Interviewer: This site sets a chemical puzzle: a greasy helical surface ringed by arginines, lysines and acidic residues. A binder must cover the grease without burying charges that lack partners. The target is an HNH endonuclease from Streptomycetaceae, one of a family of nucleic-acid-cutting enzymes, and the binder is an antibody Fv.
Target sequence: MKSHSKRREAIARGNNAAARLRRAVRKAVRGTCARCLTDYLPSAVDIDHIIPLSRGGEDVDSNVQVLCKLCHKLKTNEDFNRKPLPF
Starting antibody, heavy then light chain: VH: EVQLVESGGGVVQPGRSLRLSCAASGFTFSDYAMHWVRQAPGKGLEWVAVITWFLGNKYYADSVKGRFTISRDNSKSTLYLQMNNLRAEDTAVYYCARGWSEYSYRGDSGGRYFDYWGQGTLVTVSS VL: QSVLTQPPSVSAAPGQKVTISCSGSSSNIAFFDVSWYQQLPGTAPKLLIYDNNKRPSGIPDRFSGSKSGTSATLGITGLQTGDEADYYCGTVDVLLASWVFGGGTKLTVL

Modelled complex:
């Protein structure tokens, strides 16, 4: 009954989630990499879609994360199914 | 001068809940990521969770995901760990540890370490 | 089983040197700094080495650290009976998205 309301609200807000997260990182002057758990300056991180848009991921809050450049590169290799560090 | 004091440990039955606290002093609490690290009797260290200083982002070890919640109250300089649905394998001494500082991270490739630890609080989960 | 592998124990006489290894992988030690922690009997861990090879203030220079490839090493020279402790390496692991520690090494000074 009420469980669908929160999901619909997330979907309705969902477009531009990556841009919102990038703005939050810039405003706070810091971003924490979701993988190596280290703080970086905003210029040293990327906003990543956990499931890539090219693979059906949506630009919603639940599908975005902050990754440092190294972790982003490693995650991108995993997304193409050619990497030494699979998840 | 830096002090971290854990409290709230005790003996509980499996499936129950417990909340740990860590009182911090001697530093600007809100400038630091804070961690929980546990150690089962006679065993090694296991990282449990972190809450970041900046957005309060929370990250967990797979072994506790969905059962434990880390939180902080910067106005009280206090870190918390809410532990739900406790299991026998959660039996451990739980340490509060201070992690990254903004300054450490900015200036080098390092700054990923635990520079101060509390003395721990024992949680025993047994039937 | 620990993500980072350490020998369970090492021993040496007072005044001697010992090394403690920490073996990891490309998801951790190869790309990320290693820290070492000393845990004296009945006490909390204490930071001993950070950023692979740096000592915090108050740690004597007979403690050293190094890293090569997927392995890290803690070196202790001039062993003293007060060095009897458990020693842990630690770093992040990006496959687990977690901090990880070695299983610990018990140092006995004979």
């Amino acid at each position: 009954m009420k469980s669908h309301s929160k999901r619909r609200e997330a979907i309705a807000r969902g477009n531009n989630a990556a841009a919102r997260l990038r703005r939050a990182v810039r405003k706070a002057v810091r971003g924490t990499c979701a993988r190596c758990l280290t703080d970086y300056l905003p210029s040293a991180v990327d906003i990543d879609h956990i499931i890539p848009l090219s693979r059906g991921g949506e630009d919603v809050d639940s599908n975005v994360q902050v990754l440092c450049k190294l972790c982003h590169k490693l995650k991108t290799n995993e997304d193409f199914n050619r990497k030494p560090l699979p998840f | 001068e830096v002090q971290l004091v854990e409290s709230g440990g005790g003996v509980v039955q499996p499936g129950r809940s417990l909340r740990l606290s860590c009182a911090a002093s001697g530093f600007t609490f809100s400038d630091y990521a804070m961690h929980w690290v546990r150690q089962a009797p006679g065993k090694g260290l296991e990282w449990v969770a972190v809450i970041t200083w900046f957005l309060g982002n929370k990250y967990y070890a797979d072994s506790v995901k969905g059962r434990f919640t880390i939180s902080r109250d910067n106005s009280k300089s206090t870190l918390y760990l809410q532990m739900n649905n406790l299991r026998a394998e959660d039996t451990a001494v739980y340490y509060c540890a201070r992690g990254w500082s903004e300054y450490s991270y900015r200036g080098d490739s390092g700054g990923r370490y635990f520079d101060y630890w509390g003395q721990g609080t024992l949680v025993t989960v047994s039937s | 089983q620990s993500v980072l592998t350490q020998p369970p124990s090492v021993s040496a006489a007072p005044g001697q040197k010992v090394t403690i290894s920490c073996s990891g992988s490309s998801s951790n030690i190869a790309f990320f700094d290693v820290s070492w922690y000393q845990q004296l009997p009945g006490t909390a861990p204490k930071l001993l080495i950070y950023d692979n090879n740096k000592r915090p203030s108050g740690i004597p220079d007979r403690f050293s650290g190094s890293k090569s490839g997927t392995s890290a090493t803690l070196g202790i020279t001039g062993l003293q009976t007060g060095d009897e402790a458990d020693y842990y390496c630690g770093t992040v692991d990006v496959l687990l998205a977690s901090w990880v520690f070695g299983g610990g090494t018990k140092l006995t000074v004979l």

Designer: Everything here is computed: nobody has measured binding, and both the structures and the effects come from a prediction model. H: and L: mark binder residues, numbered sequentially along each chain. Target residues are always called the target's.

Interviewer: The first candidate carries L:V94L, in CDR-L3. What does V94 touch?

Designer: Nothing that can be named, because the model cannot settle how the starting antibody sits on the target. Predicted binding is reduced, and the baseline stays. The leucine has no reliable placement either, so the contacts offer no explanation.

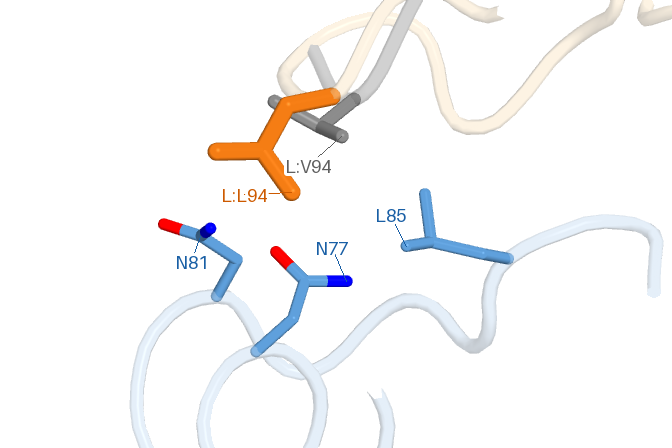
Close-up of L:V94L, old side chain gray, new one orange and target residues N77, N81 and L85 blue, with the old binder laid onto the new pose. These views use one predicted model apiece and draw its polar contacts as dashes; the text counts only contacts that most of the models share.

Interviewer: Next, a pair: H:F54L in CDR-H2 and H:R112K in CDR-H3. One trims an aromatic ring; the other keeps a positive charge.

Designer: Neither original residue has a dependable contact. Together the substitutions are computed to be unfavorable, and neither is kept. The new pose is just as uncertain, and the pair cannot be separated. Losing aromatic surface at 54 is one possible cause.

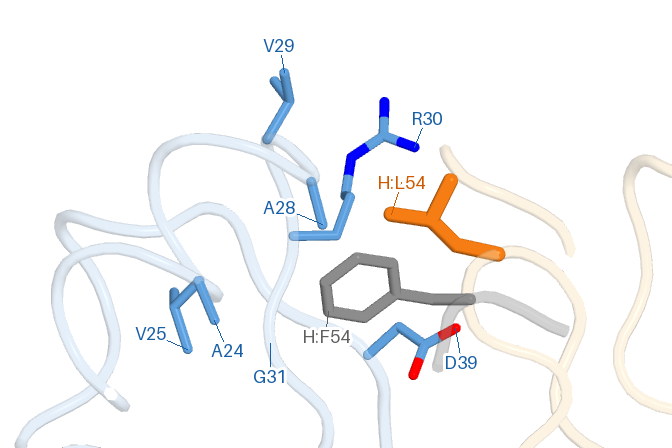
Close-up of H:F54L with target residues including A24, V25, A28 and R30.

Interviewer: What about L:F32I, in CDR-L1? That also swaps an aromatic for an aliphatic side chain.

Designer: F32 has no trustworthy partner in this baseline. Predicted affinity is essentially unchanged, so the phenylalanine stays. Isoleucine is still nonpolar, which may be why little moves, but the placement is too uncertain to say more.

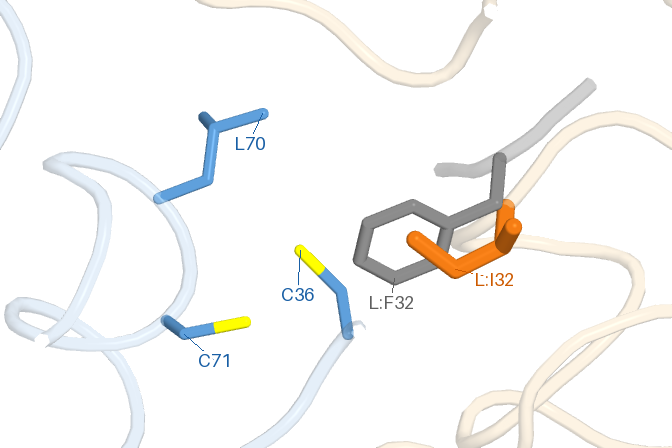
Close-up of L:F32I with target residues C36, L70 and C71.

Interviewer: Then H:R106Y, in the long CDR-H3 loop, trades a positive charge for an aromatic ring.

Designer: R106 has no defined contact beforehand. The substitution is predicted to diminish binding, and the arginine remains. Tyrosine gains no defined contact, so the structure does not explain the drop.

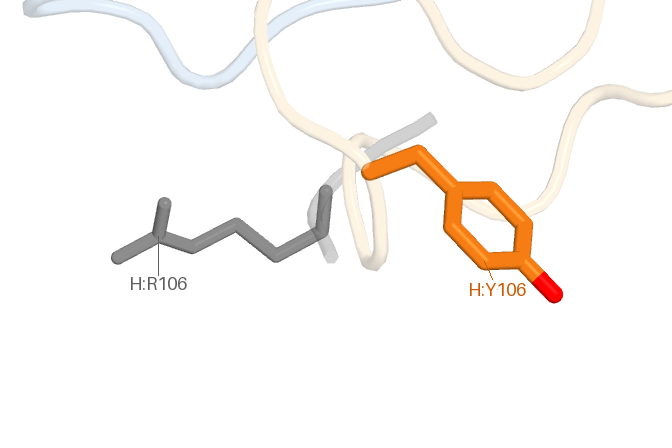
Close-up of H:R106Y, with the old binder laid onto the new pose and no target residue close enough to be drawn.

Interviewer: The following candidate changes CDR-H2 twice, with H:W53Y and H:Y59D.

Designer: Both start without a confident partner. Predicted binding is reduced, and the baseline is not updated. No clear pose emerges, and the two effects are entangled. Aspartate does replace a large aromatic with a small charge, a plausible cost on a greasy surface.

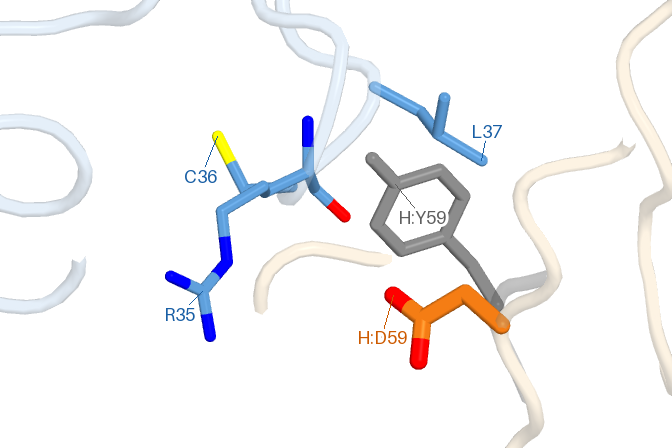
Close-up of H:Y59D near target residues R35, C36 and L37, with the old binder laid onto the new pose.

Interviewer: H:Y59L tests that position alone, without adding a charge.

Designer: Y59 is still unplaced in the baseline. This substitution, too, is computed to be unfavorable, so tyrosine stays. Leucine is nonpolar but lacks the aromatic ring and hydroxyl, and one or both may matter. No reliable contact confirms it.

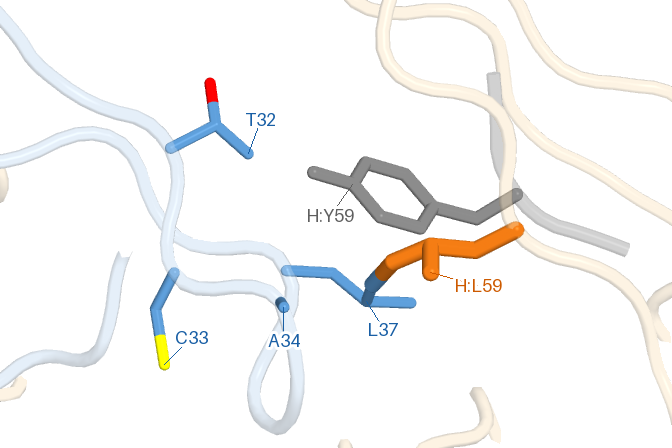
Close-up of H:Y59L with target residues T32, C33, A34 and L37.

Interviewer: Back to CDR-L3 for L:V94D. Could an acid pair with a nearby target arginine?

Designer: It is a fair guess, though V94 has no established contact to build on. Predicted affinity decreases, and valine is retained. No salt bridge can be claimed, since the pose remains unsettled. A charge that finds no partner would be costly to bury.

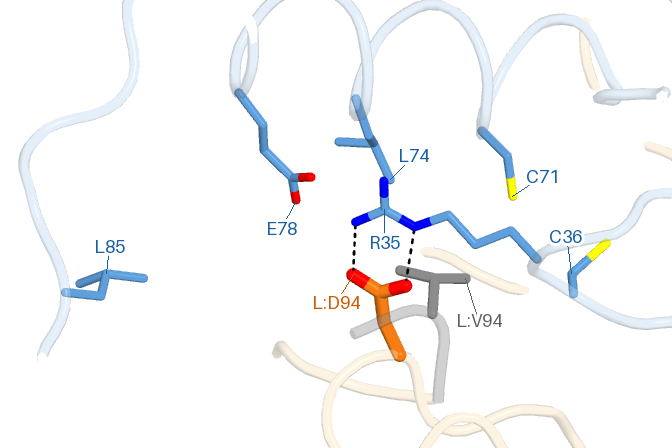
Close-up of L:V94D with target residues including R35, C71, L74 and E78.

Interviewer: Now two arginines arrive at once: H:W100R in CDR-H3 and L:V92R in CDR-L3.

Designer: Neither W100 nor V92 has a defined contact. The pair is predicted to diminish binding and is dropped. The arginines have no confident partners either. Adding positive charge to a target already rich in arginine and lysine may hurt, but the two changes cannot be judged separately.

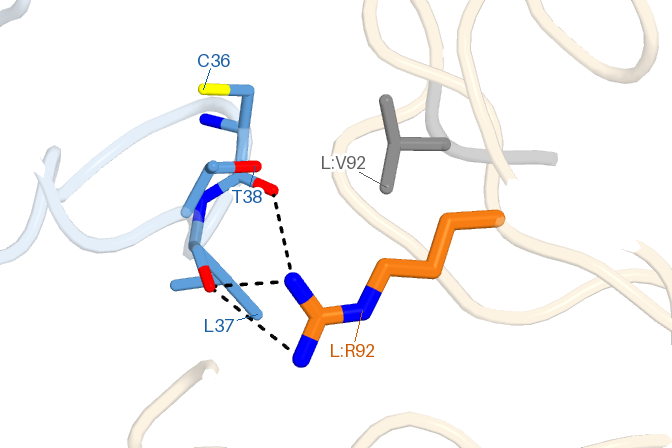
Close-up of L:V92R with target residues C36, L37 and T38.

Interviewer: Another pair: H:R112S removes a charge from CDR-H3, and L:V94P puts a proline in CDR-L3.

Designer: Both positions begin without a reliable contact. Predicted binding is improved, and both substitutions enter the baseline. The model now commits to a pose. The backbone of L:P94 hydrogen-bonds to the target's R35, and its ring lies against the target's R35, C71 and L74. H:S112 only grazes the target's L37 and T38. A compact, rigid, nonpolar proline may suit this spot, but the serine could contribute too.

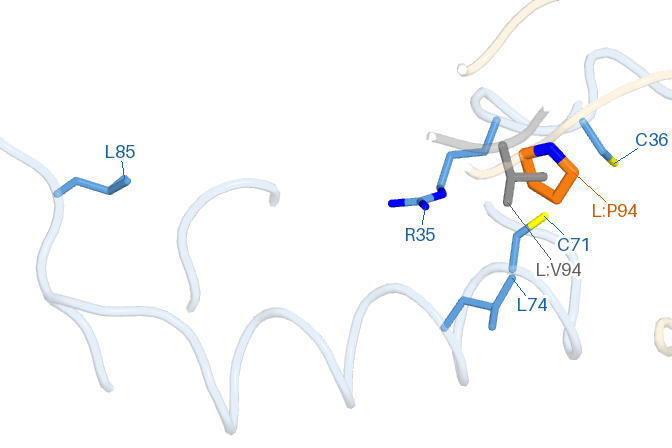
Close-up of L:V94P with target residues including R35, C36, C71 and L74.

Interviewer: With contacts to work from, consider H:L55F in CDR-H2 together with L:F32V in CDR-L1.

Designer: H:L55 just brushes the target's L21, while L:F32 packs against the target's C36 and L70. Predicted binding is reduced by a large margin, and neither substitution is kept. The confident pose disappears, so no new contacts can be listed. Valine offers less surface than phenylalanine, but the enlarged residue at H:55 may share the blame.

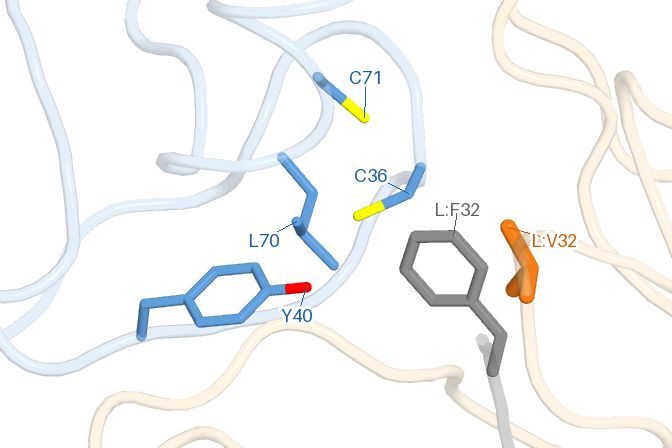
Close-up of L:F32V with target residues C36, Y40, L70 and C71.

Interviewer: Both neighboring phenylalanines in CDR-L1 then change: L:F31R and L:F32G.

Designer: F31 covers the target's L70, and F32 covers the target's C36 and L70. This double substitution is computed to be unfavorable, so both rings stay. R31 makes only slight contact with the target's L70 and L74, and G32 holds nothing steadily. L:L95 gains packing on the target's L74, which evidently does not compensate. Lost aromatic surface is the likely cause, shared between the two.

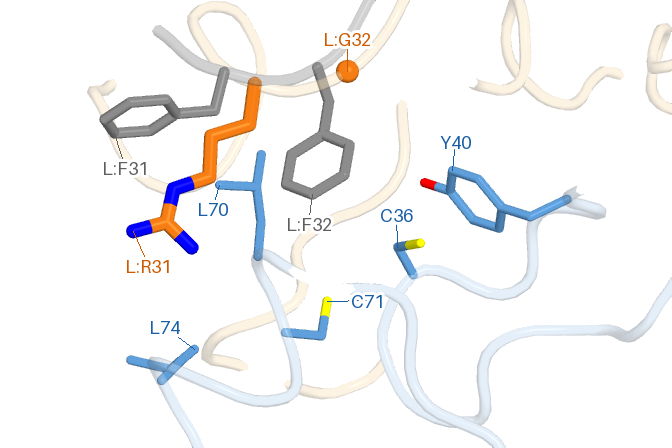
Close-up of L:F31R and L:F32G with target residues including C36, L70 and L74.

Interviewer: H:Y103L, in CDR-H3, gives up a hydroxyl. Does Y103 use it?

Designer: It does: Y103 hydrogen-bonds to the target's R30 and packs on the target's R30, D39, Y40 and L41. Even so, the substitution is predicted to boost binding, and L103 joins the baseline. Leucine keeps all four packing partners without the hydrogen bond. H:S101 also gains contact with the target's D39, and L:L95 with the target's L74. Perhaps a nonpolar side chain simply suits this spot better.

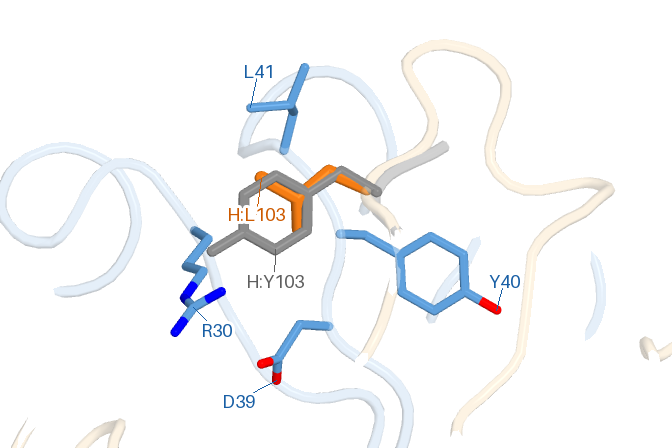
Close-up of H:Y103L with target residues R30, D39, Y40 and L41.

Interviewer: H:F54I revisits CDR-H2, this time by itself.

Designer: F54 is well buried, against the target's L21, A24, V25, A28 and G31. Predicted affinity decreases, and phenylalanine stays. I54 reaches only the target's A28 and R30. H:S112 gains a hydrogen bond to the backbone of the target's L37, but H:W53 loses its own to the target's D39. Isoleucine probably covers too little of the greasy helix surface.

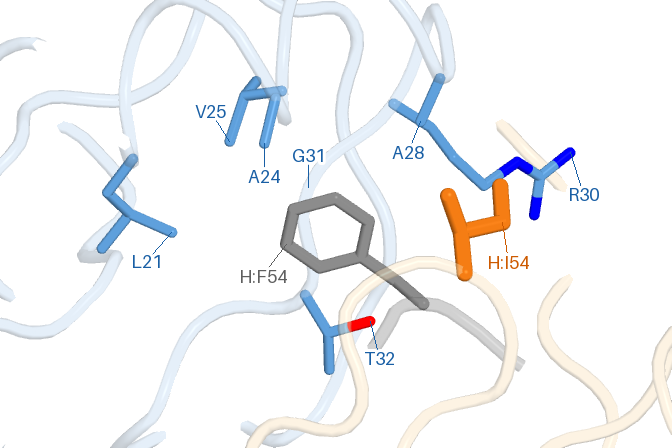
Close-up of H:F54I with target residues including L21, A24, V25 and A28.

Interviewer: L:S98T in CDR-L3 looks tiny, just one extra methyl.

Designer: S98 lightly touches the target's R35 and L37. Yet predicted binding is reduced, and the serine is retained. T98 keeps only the light touch on the target's R35. So small a change in contacts does not really explain the result.

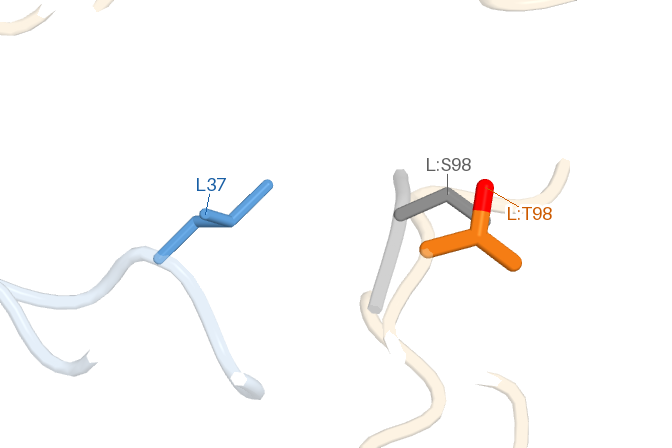
Close-up of L:S98T with target residue L37.

Interviewer: Here bulk goes in at two places: H:G107I in CDR-H3 and L:V92Y in CDR-L3.

Designer: G107 skims the target's Y40, A44, K69 and L70, while V92 packs on the target's C36. Predicted binding is unchanged overall, so neither substitution is adopted. The antibody shifts on the target. I107 loses steady contact, while Y92 reaches the target's R35 as well as C36. Gains and losses elsewhere, mostly in CDR-H2, may roughly cancel.

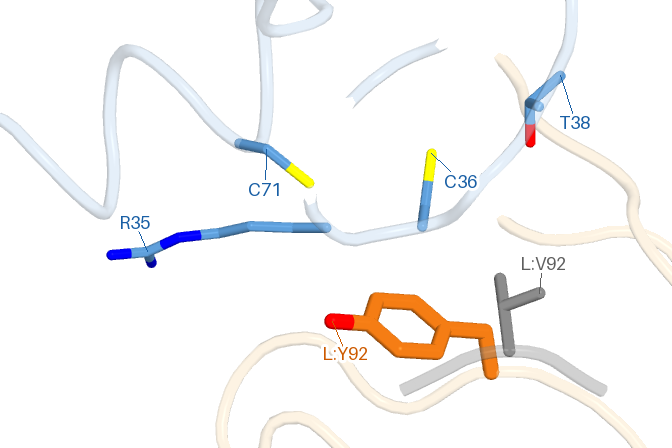
Close-up of L:V92Y with target residues R35, C36, T38 and C71.

Interviewer: H:W53F, in CDR-H2, shrinks an aromatic residue and removes its polar group.

Designer: W53 packs on the target's A28, R30 and D39, and hydrogen-bonds to D39. The substitution is computed to be favorable, and F53 enters the baseline. It still packs on the target's A28 and R30 but gives up D39, and L:F31 loses its packing on the target's L70. A smaller, wholly nonpolar ring may fit better here, though the contact list alone would not predict a gain.

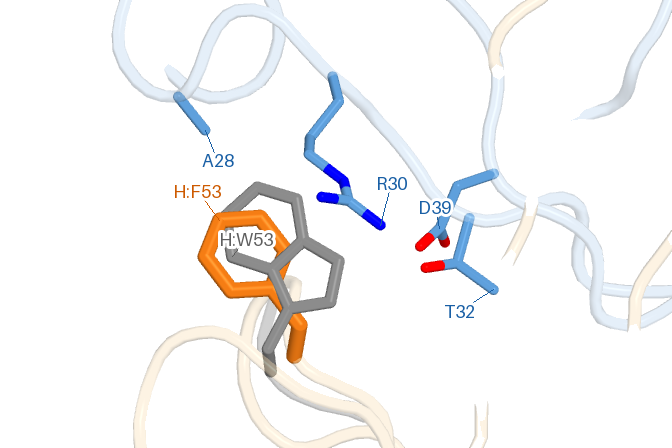
Close-up of H:W53F with target residues A28, R30, T32 and D39.

Interviewer: And H:G56N in CDR-H2 with L:A97V in CDR-L3?

Designer: G56 has no steady contact, and A97 lightly touches the target's A34, R35 and L37. Predicted affinity increases, and both substitutions are carried forward. V97 now packs on the target's R35, N56 still touches nothing steadily, and H:F54 adds the target's T32. Valine's extra nonpolar surface may help, but the asparagine's share is unknown.

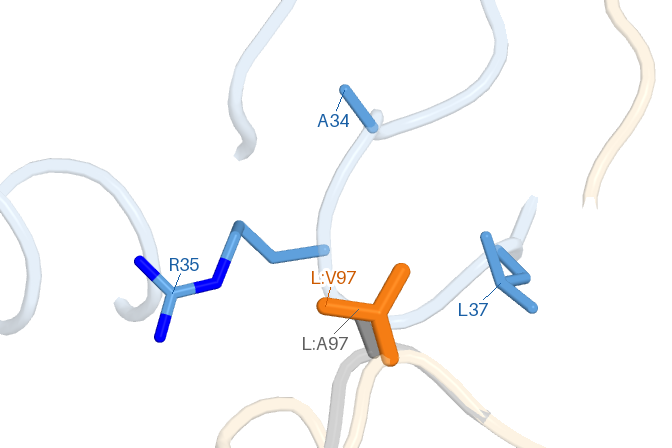
Close-up of L:A97V with target residues A34, R35 and L37.

Interviewer: Where does that leave the design?

Designer: That candidate is the overall best, with predicted binding far better than the start. It carries H:W53F, H:G56N, H:Y103L, H:R112S, L:V94P and L:A97V.
Final antibody, heavy then light chain: VH: EVQLVESGGGVVQPGRSLRLSCAASGFTFSDYAMHWVRQAPGKGLEWVAVITFFLNNKYYADSVKGRFTISRDNSKSTLYLQMNNLRAEDTAVYYCARGWSELSYRGDSGGSYFDYWGQGTLVTVSS VL: QSVLTQPPSVSAAPGQKVTISCSGSSSNIAFFDVSWYQQLPGTAPKLLIYDNNKRPSGIPDRFSGSKSGTSATLGITGLQTGDEADYYCGTVDPLLVSWVFGGGTKLTVL

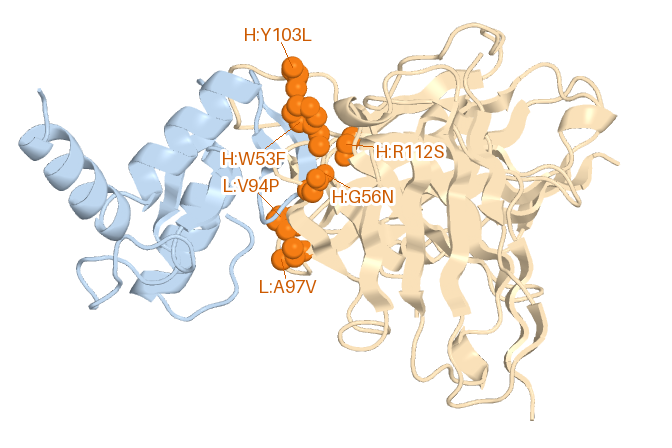
The whole final complex, target pale blue and binder pale orange, with side chains that differ from the start as orange spheres.

Interviewer: So what does this target want from a binder?

Designer: The predictions favor aromatic, nonpolar side chains in CDR-H2. H:F54 is the anchor over the target's L21, A24, V25 and A28; isoleucine alone is worse there, and leucine does no better in a pair. Phenylalanine suits H:53, and tyrosine at H:59 is preferred to leucine.

In CDR-H3, leucine at H:103 does better than tyrosine beside the target's R30 and L41. Small polar residues serve the edge: H:S101 hydrogen-bonds to the backbone of the target's D39, and H:S112 to the target's T38.

On the light chain, L:F32 covers the target's C36, L70 and F87. Its replacements fare badly only in pairs, and isoleucine alone makes no difference before a clear pose exists, so that lesson is tentative. Proline at L:94 and valine at L:97 look useful near the target's R35, though each arrives with a partner.

What to avoid is trimming H:F54, or placing an acid at L:94. Added arginines in the light-chain loops or at H:100 also look unpromising, though they are tested only in pairs.